The problem at this site was how to cover a tryptophan and its small hydrophobic neighbours while accommodating the acidic side chains around them. Nonpolar surface benefits from being shielded from water, whereas a carboxylate is costly to bury without a partner. The site lay on a largely helical face of a WXG100-family protein from Desulfomicrobium.

Target sequence: MSWHSKAMASYDHGWSDYVKGLKQALIDLEQDITEAEKMSDTCTLEWCEAIEHVVDELSNAIYSIHEPVFSTDEQSQSIKDMRKRIHEIYHRYKMVKP

The starting design was an 85-residue minibinder: GKEELLKMVEEIKDPEVRRLVRELVDDVYDYLNGIPEALSKRELKFRFKEIHDYVQSIPISDVDRRRARKIMVKLAKLALTKREQ

Here is the predicted structure of the unmutated complex.
Amino acid sequence: MSWHSKAMASYDHGWSDYVKGLKQALIDLEQDITEAEKMSDTCTLEWCEAIEHVVDELSNAIYSIHEPVFSTDEQSQSIKDMRKRIHEIYHRYKMVKP
Amino acid sequence: GKEELLKMVEEIKDPEVRRLVRELVDDVYDYLNGIPEALSKRELKFRFKEIHDYVQSIPISDVDRRRARKIMVKLAKLALTKREQ
């Protein structure tokens, strides 16, 4: 996964760059779902199957975040927000799935 | 990578399906590599739909349908997860 590889390459600058990478991947996925919703029933079996894989993998990554002792309240809230958003994406995906 | 996918494409028996899926491999990798004339992500989505609809409309073996679907899912996942440099 390119987003996962990017996050790992930033490891030395810390956990916050990794979380930022996951947040960007989440934003990109939300846009993909939004576009699928706008294009009527055009989510092909192959494209939808790929979206499901990305949702599953990103969800696992987001729910697996371990907060270090030095995380800020803002960072903790951002993670809770990302978990809520990935949960909502899962429901939205089911609505575009043929 | 790309070479592995192209090897999988060559296993497709139907020559037109093989040609279309091979073109899709090239199109997705041009997009991933940032080639100036490459299709956009949205244009690729339409291209995926066109190829899907074509493959559904013709009488090919179940094996060829599965081969094409497997490659196309891998390609779609790559397109969906591209990171901007």
């Amino acid at each position: 996964m390119s987003w996962h590889s990017k996050a790992m390459a930033s490891y030395d600058h810390g956990w916050s760059d990794y979380v930022k990478g996951l947040k960007q991947a989440l934003i990109d996925l939300e846009q993909d779902i939004t576009e699928a919703e706008k294009m009527s029933d055009t989510c092909t079996l192959e494209w939808c199957e790929a979206i499901e894989h990305v949702v599953d993998e990103l969800s696992n990554a987001i729910y697996s975040i371990h907060e270090p002792v030095f995380s800020t309240d803002e960072q903790s809230q951002s993670i809770k927000d990302m978990r809520k958003r990935i949960h909502e994406i899962y429901h939205r995906y089911k609505m575009v799935k043929p | 990578g790309k070479e592995e996918l192209l090897k999988m494409v060559e296993e497709i028996k139907d020559p037109e399906v093989r040609r279309l899926v091979r073109e899709l491999v090239d199109d997705v990798y041009d997009y991933l590599n940032g080639i100036p004339e490459a299709l956009s992500k949205r244009e690729l989505k339409f291209r995926f739909k066109e190829i899907h609809d074509y493959v559904q409309s013709i009488p090919i073996s179940d094996v060829d349908r599965r081969r094409a679907r497997k490659i196309m899912v891998k390609l779609a996942k790559l397109a969906l997860t591209k990171r901007e440099q």

No affinity was measured for any design, and all the structures and outcomes here are computed predictions.

In the starting model, the binder presented its third and fourth helices. Its K45, F48, A76, A79 and L80 surrounded target W47, with L80 also reaching target D32, A50, I51 and V54. Binder H52 made a hydrogen bond to target E46. Around the edge, binder K41, R69 and K77 formed salt bridges with target D32, E49 and E57, respectively. Every change below was made in the binder, on the best design so far.

The first step, K45N with L80N, gave a large predicted loss. Binder K45, on helix 3, had rested against target M39 and W47, and L80, on helix 4, had covered the hydrophobic patch. Asparagine is short and polar, so it probably replaced neither nonpolar surface. The variant could not be placed reliably on the target.

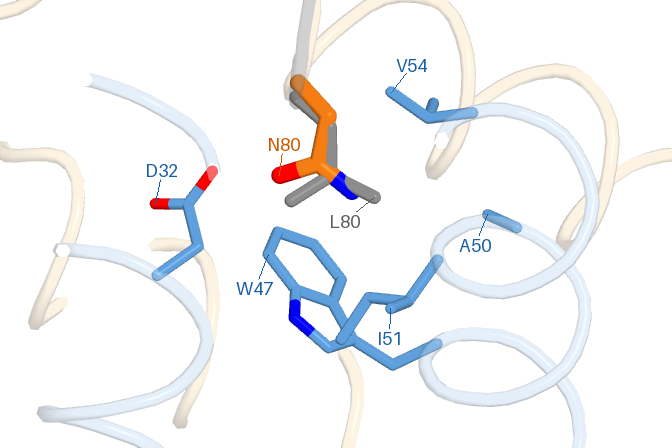
L80N overlaid on the earlier pose, with the old side chain gray, the new one orange, and target D32, W47, A50, I51 and V54 blue. Dashes in these pictures mark polar contacts in a single prediction; the description keeps to bonds found in a majority of the models.

Step two combined R69K and L80Y and ranked far lower, with no dependable binding geometry. Lysine kept the charge that R69 had offered target E49. Tyrosine put a broad ring and a hydroxyl where leucine had fitted among target W47, I51 and V54, making it the likelier culprit, though the changes were not separated.

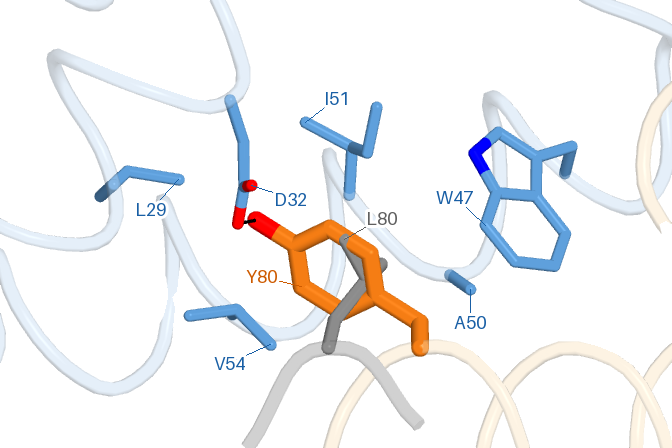
L80Y beside target D32, W47, A50, I51 and V54.

Next came K45D, F46L and K49F, all on helix 3, and a large predicted loss. Binder K45 had touched target M39 and W47, K49 had touched target T44, and F46 had no consistent partner. The new pose was uncertain, but removing two positive charges and adding a negative one would be expected to suit an acidic surface poorly.

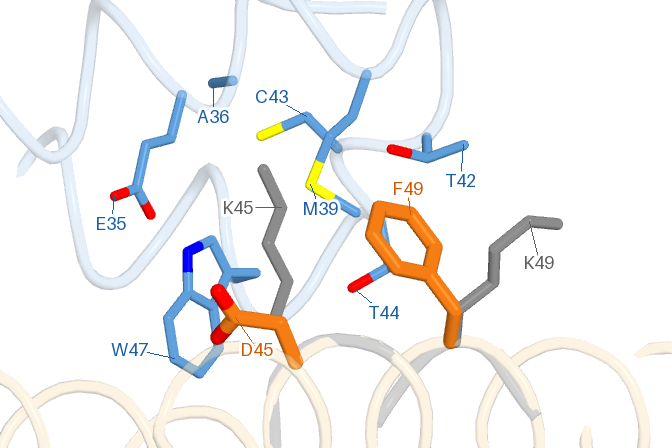
K49F and K45D overlaid on the earlier pose, near target E35, M39, T44 and W47.

With K49S, V73D and K82S, the design ranked far lower and had no clear docking position. Binder V73, on helix 4, had lain against target E46 and E49, so aspartate there plausibly brought like charges together. The serines also removed the lysine next to target T44 and a loop lysine that had no regular contact.

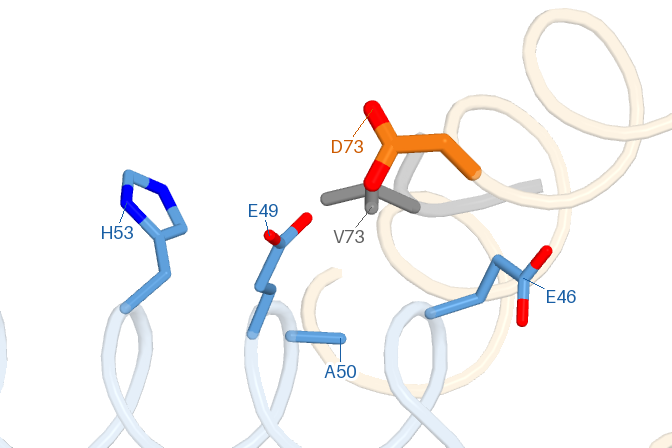
V73D with target E46, E49, A50 and H53.

F48G and K77N together produced a large predicted loss. Glycine deleted the ring that had leaned on target W47, and it tends to loosen helices. Asparagine removed the charge paired with target E57 and shortened the chain lying against target H53. Either could account for the lack of a well-defined complex.

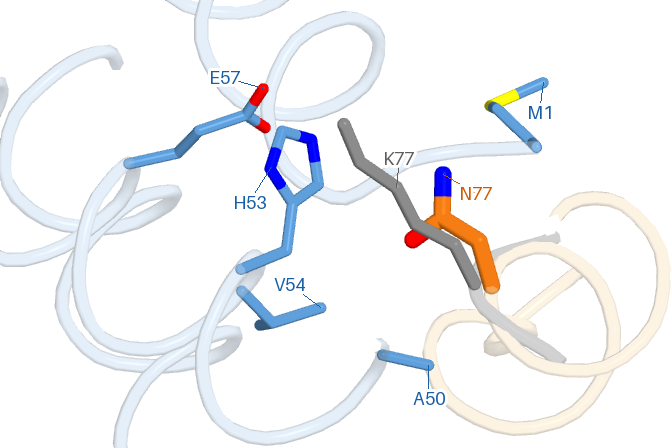
K77N near target A50, H53, V54 and E57.

Step six, K45D, F46M and R69K, ranked lower than the starting design. It again put an acid in place of the lysine beside target M39 and W47, and it altered the arginine paired with target E49, while F46 had offered no stable contact to lose. No trustworthy pose emerged, so the contacts could not explain why this loss was milder than the earlier one involving K45D.

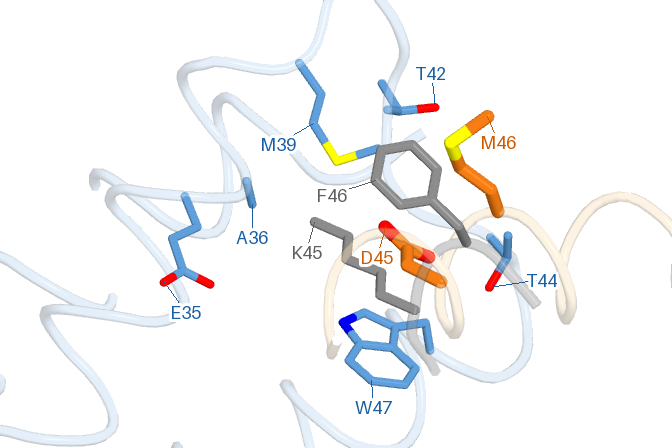
K45D and F46M with target E35, M39, T42 and W47.

The pair A79R and R83M brought a large predicted loss and left the binder's placement unresolved. A79, near the end of helix 4, had set its methyl group against target W47, whereas R83 in the following loop had no lasting contact. Arginine may have been too bulky so near the indole, although the loop change could have contributed.

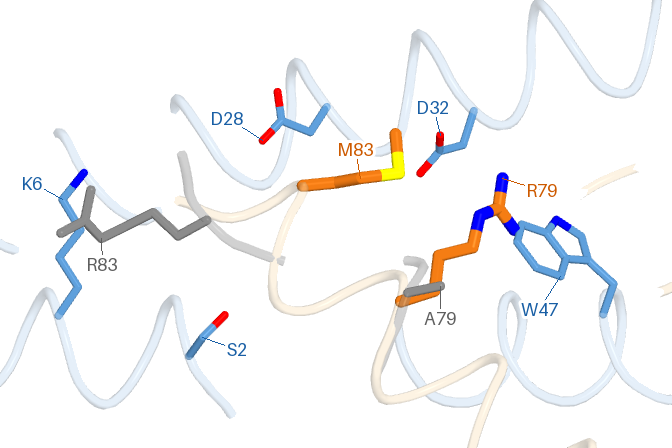
R83M and A79R superimposed on the earlier pose, with target D28, D32 and W47.

V73H with A79M ranked lower. Here the complex remained interpretable: methionine kept the contact with target W47, and histidine lay against target E49 and A50, where valine had met E46 and E49. Both larger side chains could apparently be accommodated, but the shift away from target E46 may have made for a poorer fit.

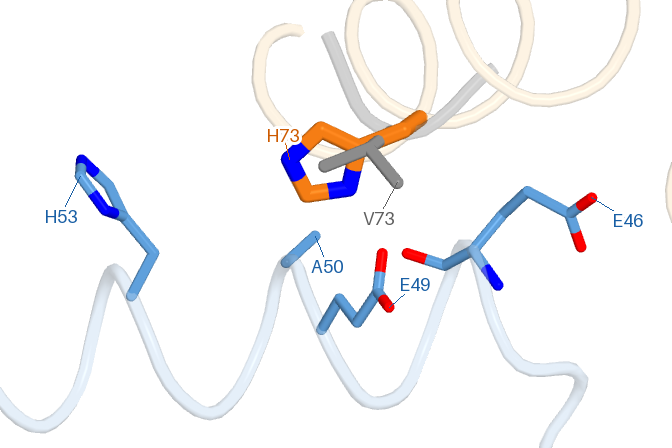
V73H alongside target E46, E49, A50 and H53.

Step nine introduced L80F and T81S, for a large predicted loss. Both original residues had touched target V54, and L80 had also reached target W47, A50 and I51. Phenylalanine preserved the hydrophobic character, yet the model found no convincing arrangement. This suggested that leucine's shape mattered, with the caveat that serine also removed a methyl group next door.

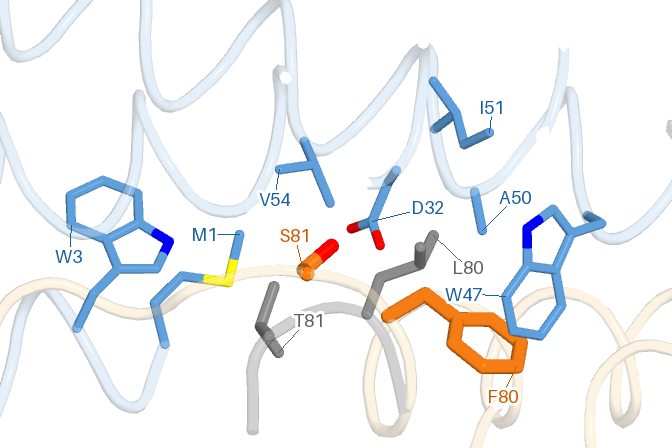
L80F and T81S overlaid on the earlier pose, near target W47, A50, I51 and V54.

R42Q, F46P and A76Q sent the design far down the ranking. Binder R42 had only grazed target M39 and F46 had no steady partner, but proline within helix 3 could disrupt the backbone regardless of contacts. Glutamine also needed more room than A76 had occupied against target W47. Without a reliable pose, both explanations stayed open.

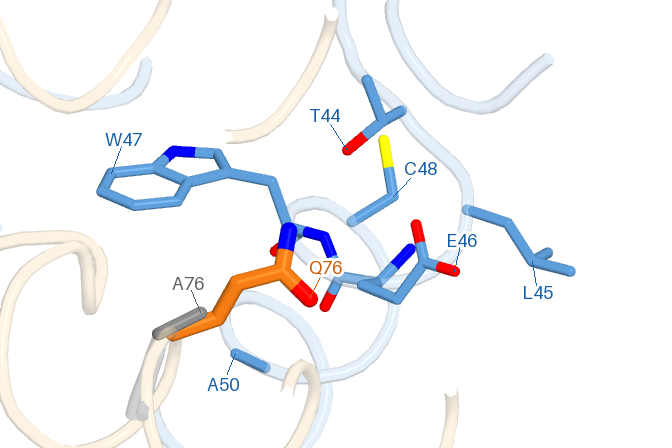
A76Q superimposed on the earlier pose, with target E46, W47 and A50.

For K45E, A76I and K82N, the result was a large predicted loss and an uncertain complex. Binder K45 and A76 had both bordered target W47, while K82 made no persistent contact. Glutamate reversed a charge facing an acidic region, and the branched isoleucine may have crowded the tryptophan despite being nonpolar.

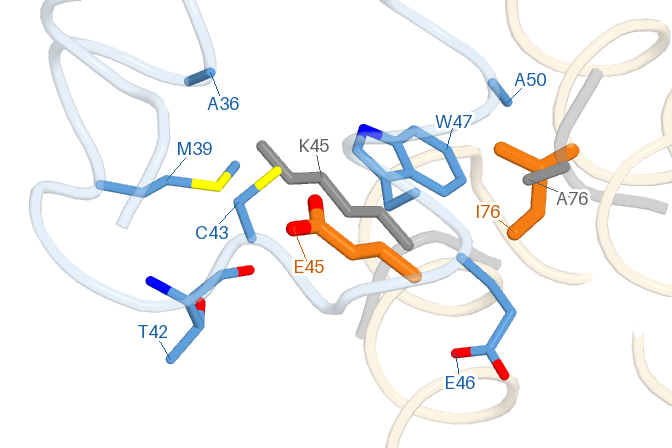
K45E and A76I around target M39, T42, E46 and W47.

Step twelve changed F46R, F48I and V73F together and ranked far lower. Isoleucine lacked the flat ring that F48 had presented to target W47, and phenylalanine added bulk where V73 had met target E46 and E49. Any benefit from a positive charge at the previously unengaged position 46 did not compensate, and the new contacts could not be assigned.

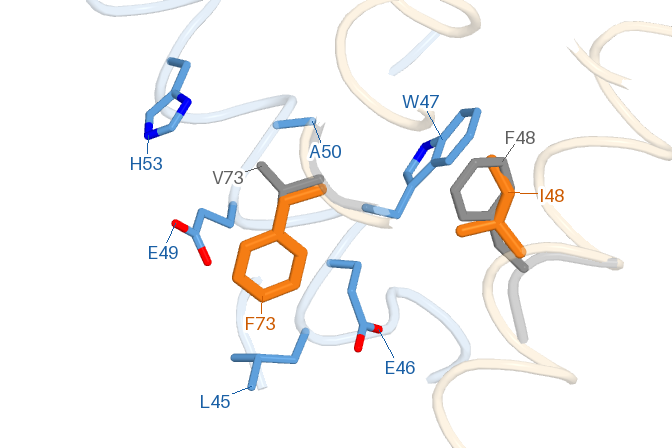
V73F and F48I overlaid on the earlier pose, with target E46, W47, E49 and H53.

K49R and A76Q gave a large predicted loss, with no settled orientation on the target. Arginine was a conservative replacement for the lysine beside target T44, so suspicion fell more on glutamine beside target W47. Every enlargement of A76 had accompanied a large loss, consistent with a tight space, though none was tested alone. The starting design was still the best so far.

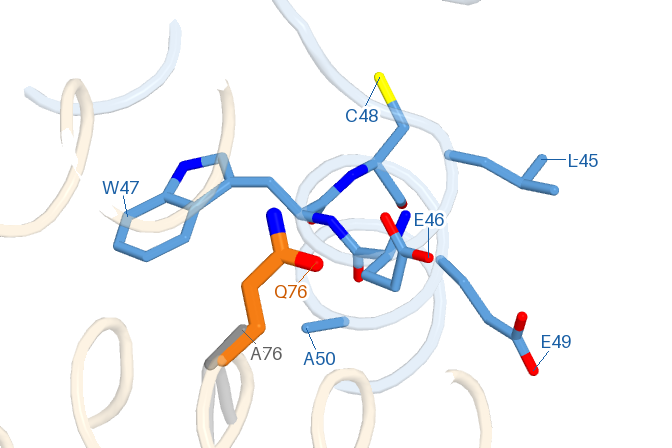
A76Q laid over the earlier pose, beside target E46, W47, E49 and A50.

K45R and Q85N gave a large predicted gain, and both were carried forward. Arginine kept the contact with target W47 but not lysine's contact with target M39, and binder K41 now also touched the tryptophan. The terminal residue 85 had no regular partner before or after. Arginine was therefore the more plausible source, since its flat, charged guanidinium suits an indole surrounded by acids. Still, the changes came together, and the modest contact differences did not fully explain the size of the gain.

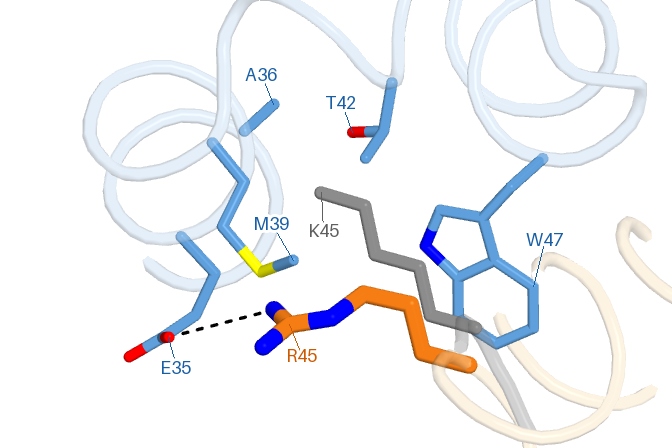
K45R among target E35, M39, T42 and W47.

Adding E50D, K77I and E84S ranked higher, and this became the best design so far. Binder position 77 traded its salt bridge with target E57 for nonpolar contact with target A50 and H53. In the terminal loop, S84 made a hydrogen bond to target D28 where glutamate had been unengaged. Binder position 50 stayed out of the interface, while K49 gained contact with target D41. Better packing, the new hydrogen bond and one less negative charge could each have helped.

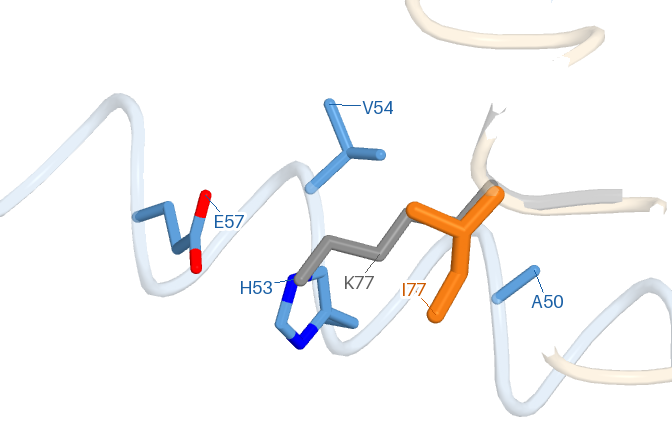
K77I with target A50, H53, V54 and E57.

On that background, F48Y and A79N produced a large predicted loss. Tyrosine still lay against target W47, and asparagine pressed on that ring where alanine had by then only brushed it. Binder R42 gained contact with target M39, but R45 lost the packing against target T42 that it had in the best design so far. The likely cost was added polar groups crowding the tryptophan, so touching it more was not necessarily useful.

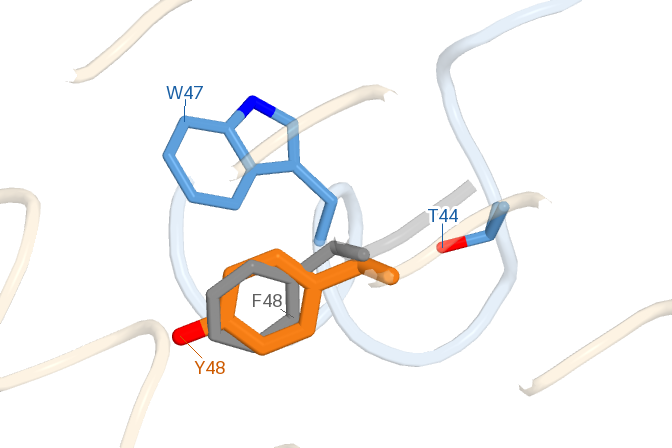
F48Y next to target T44 and W47.

Step seventeen, V9A, D26N and R45A, ranked lower. Binder positions 9 and 26, on helices 1 and 2, had no sustained target contact in either form. R45 had formed a salt bridge with target E35, hydrogen-bonded to target T42, and rested on both T42 and W47; alanine retained only the tryptophan contact. That supported a role for arginine's reach and charge, although the other changes might have affected the binder's fold.

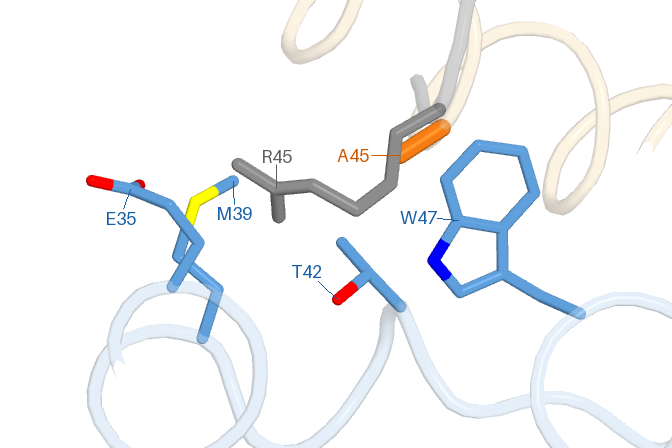
R45A with target E35, M39, T42 and W47.

The combination K41N, R69V and V73Y ranked far lower. N41 only skimmed target D32 and W47, giving up lysine's salt bridge to D32. V69 kept contact with target E46 but lost target L45, and Y73 met target E49 and A50 in place of E46 and E49, as histidine had. Binder R83 picked up target D28 and a salt bridge to D32, but this apparently could not offset two lost positive charges and the altered packing.

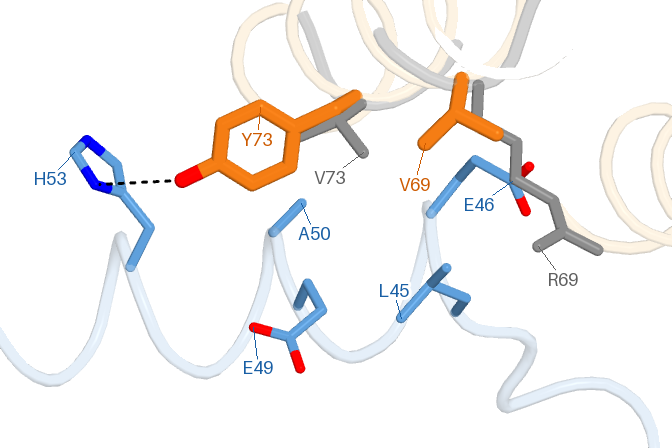
V73Y and R69V near target L45, E46, E49 and A50.

H52T, I77W and L80E led to a large predicted loss and no credible pose. Threonine was probably too short to preserve histidine's hydrogen bond to target E46, and tryptophan was much larger than the isoleucine against target A50 and H53. Glutamate at position 80 would have put a charge on the hydrophobic patch, close to target D32. Any of these might have sufficed.

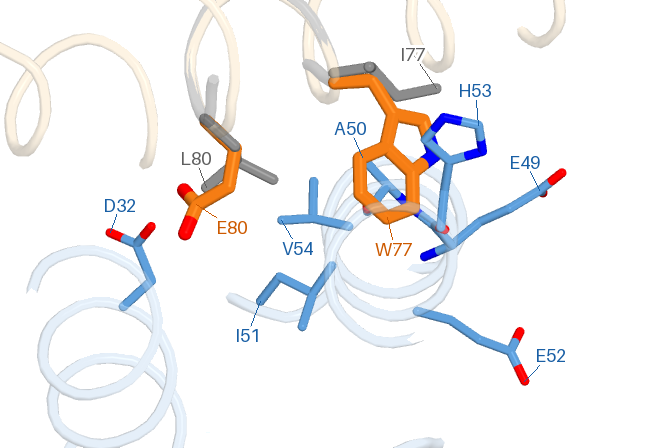
L80E and I77W overlaid on the earlier pose, with target D32, A50, I51, H53 and V54.

The best design overall was the one from step fifteen, carrying K45R, E50D, K77I, E84S and Q85N. It ranked far higher than the start, and its interface was predicted with confidence.

Final sequence: GKEELLKMVEEIKDPEVRRLVRELVDDVYDYLNGIPEALSKRELRFRFKDIHDYVQSIPISDVDRRRARKIMVKLAILALTKRSN

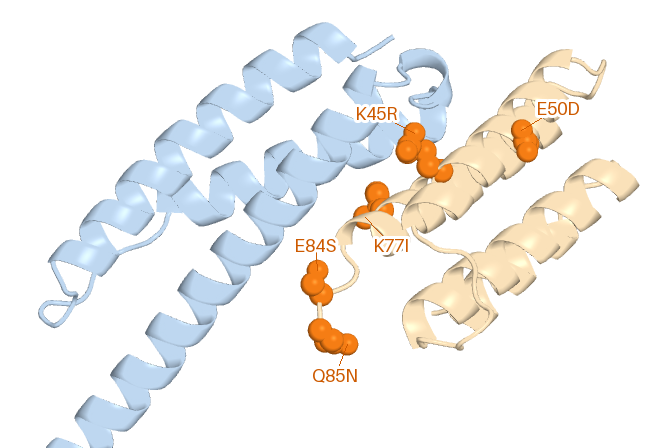
The final complex, with the target pale blue, the binder pale orange, and side chains that differ from the start as orange spheres.

What the predictions favored was a close, largely nonpolar fit around target W47 and the adjoining A50, I51 and V54. The binder supplied it with phenylalanine at 48, alanine at 76 and leucine at 80, extended by isoleucine at 77 and threonine at 81. Compact residues were preferred nearby, with valine at 73 and alanine at 79. Since every step combined changes, these assignments to single positions remain inferences.

Around that centre, the favored design met the target's acids with positive charges and hydrogen-bond donors. Binder R45 joined the two regions, lying on target W47 while engaging target E35 and T42. Binder K41 paired with target D32, R42 with target E35, H52 with target E46, and S84 with target D28. Binder F46 and K49 covered the target loop from M39 to T44, while R69 and M72 lay against target E46. Not every salt bridge was needed, as the one to target E57 disappeared in a step that ranked higher.

The predictions argued against acids at binder positions 45, 73 or 80, aromatic or polar replacements for L80, and added bulk at 73, 76 or 79. They also disfavored designs that removed or hydroxylated the ring of F48, or that put glycine or proline into helix 3.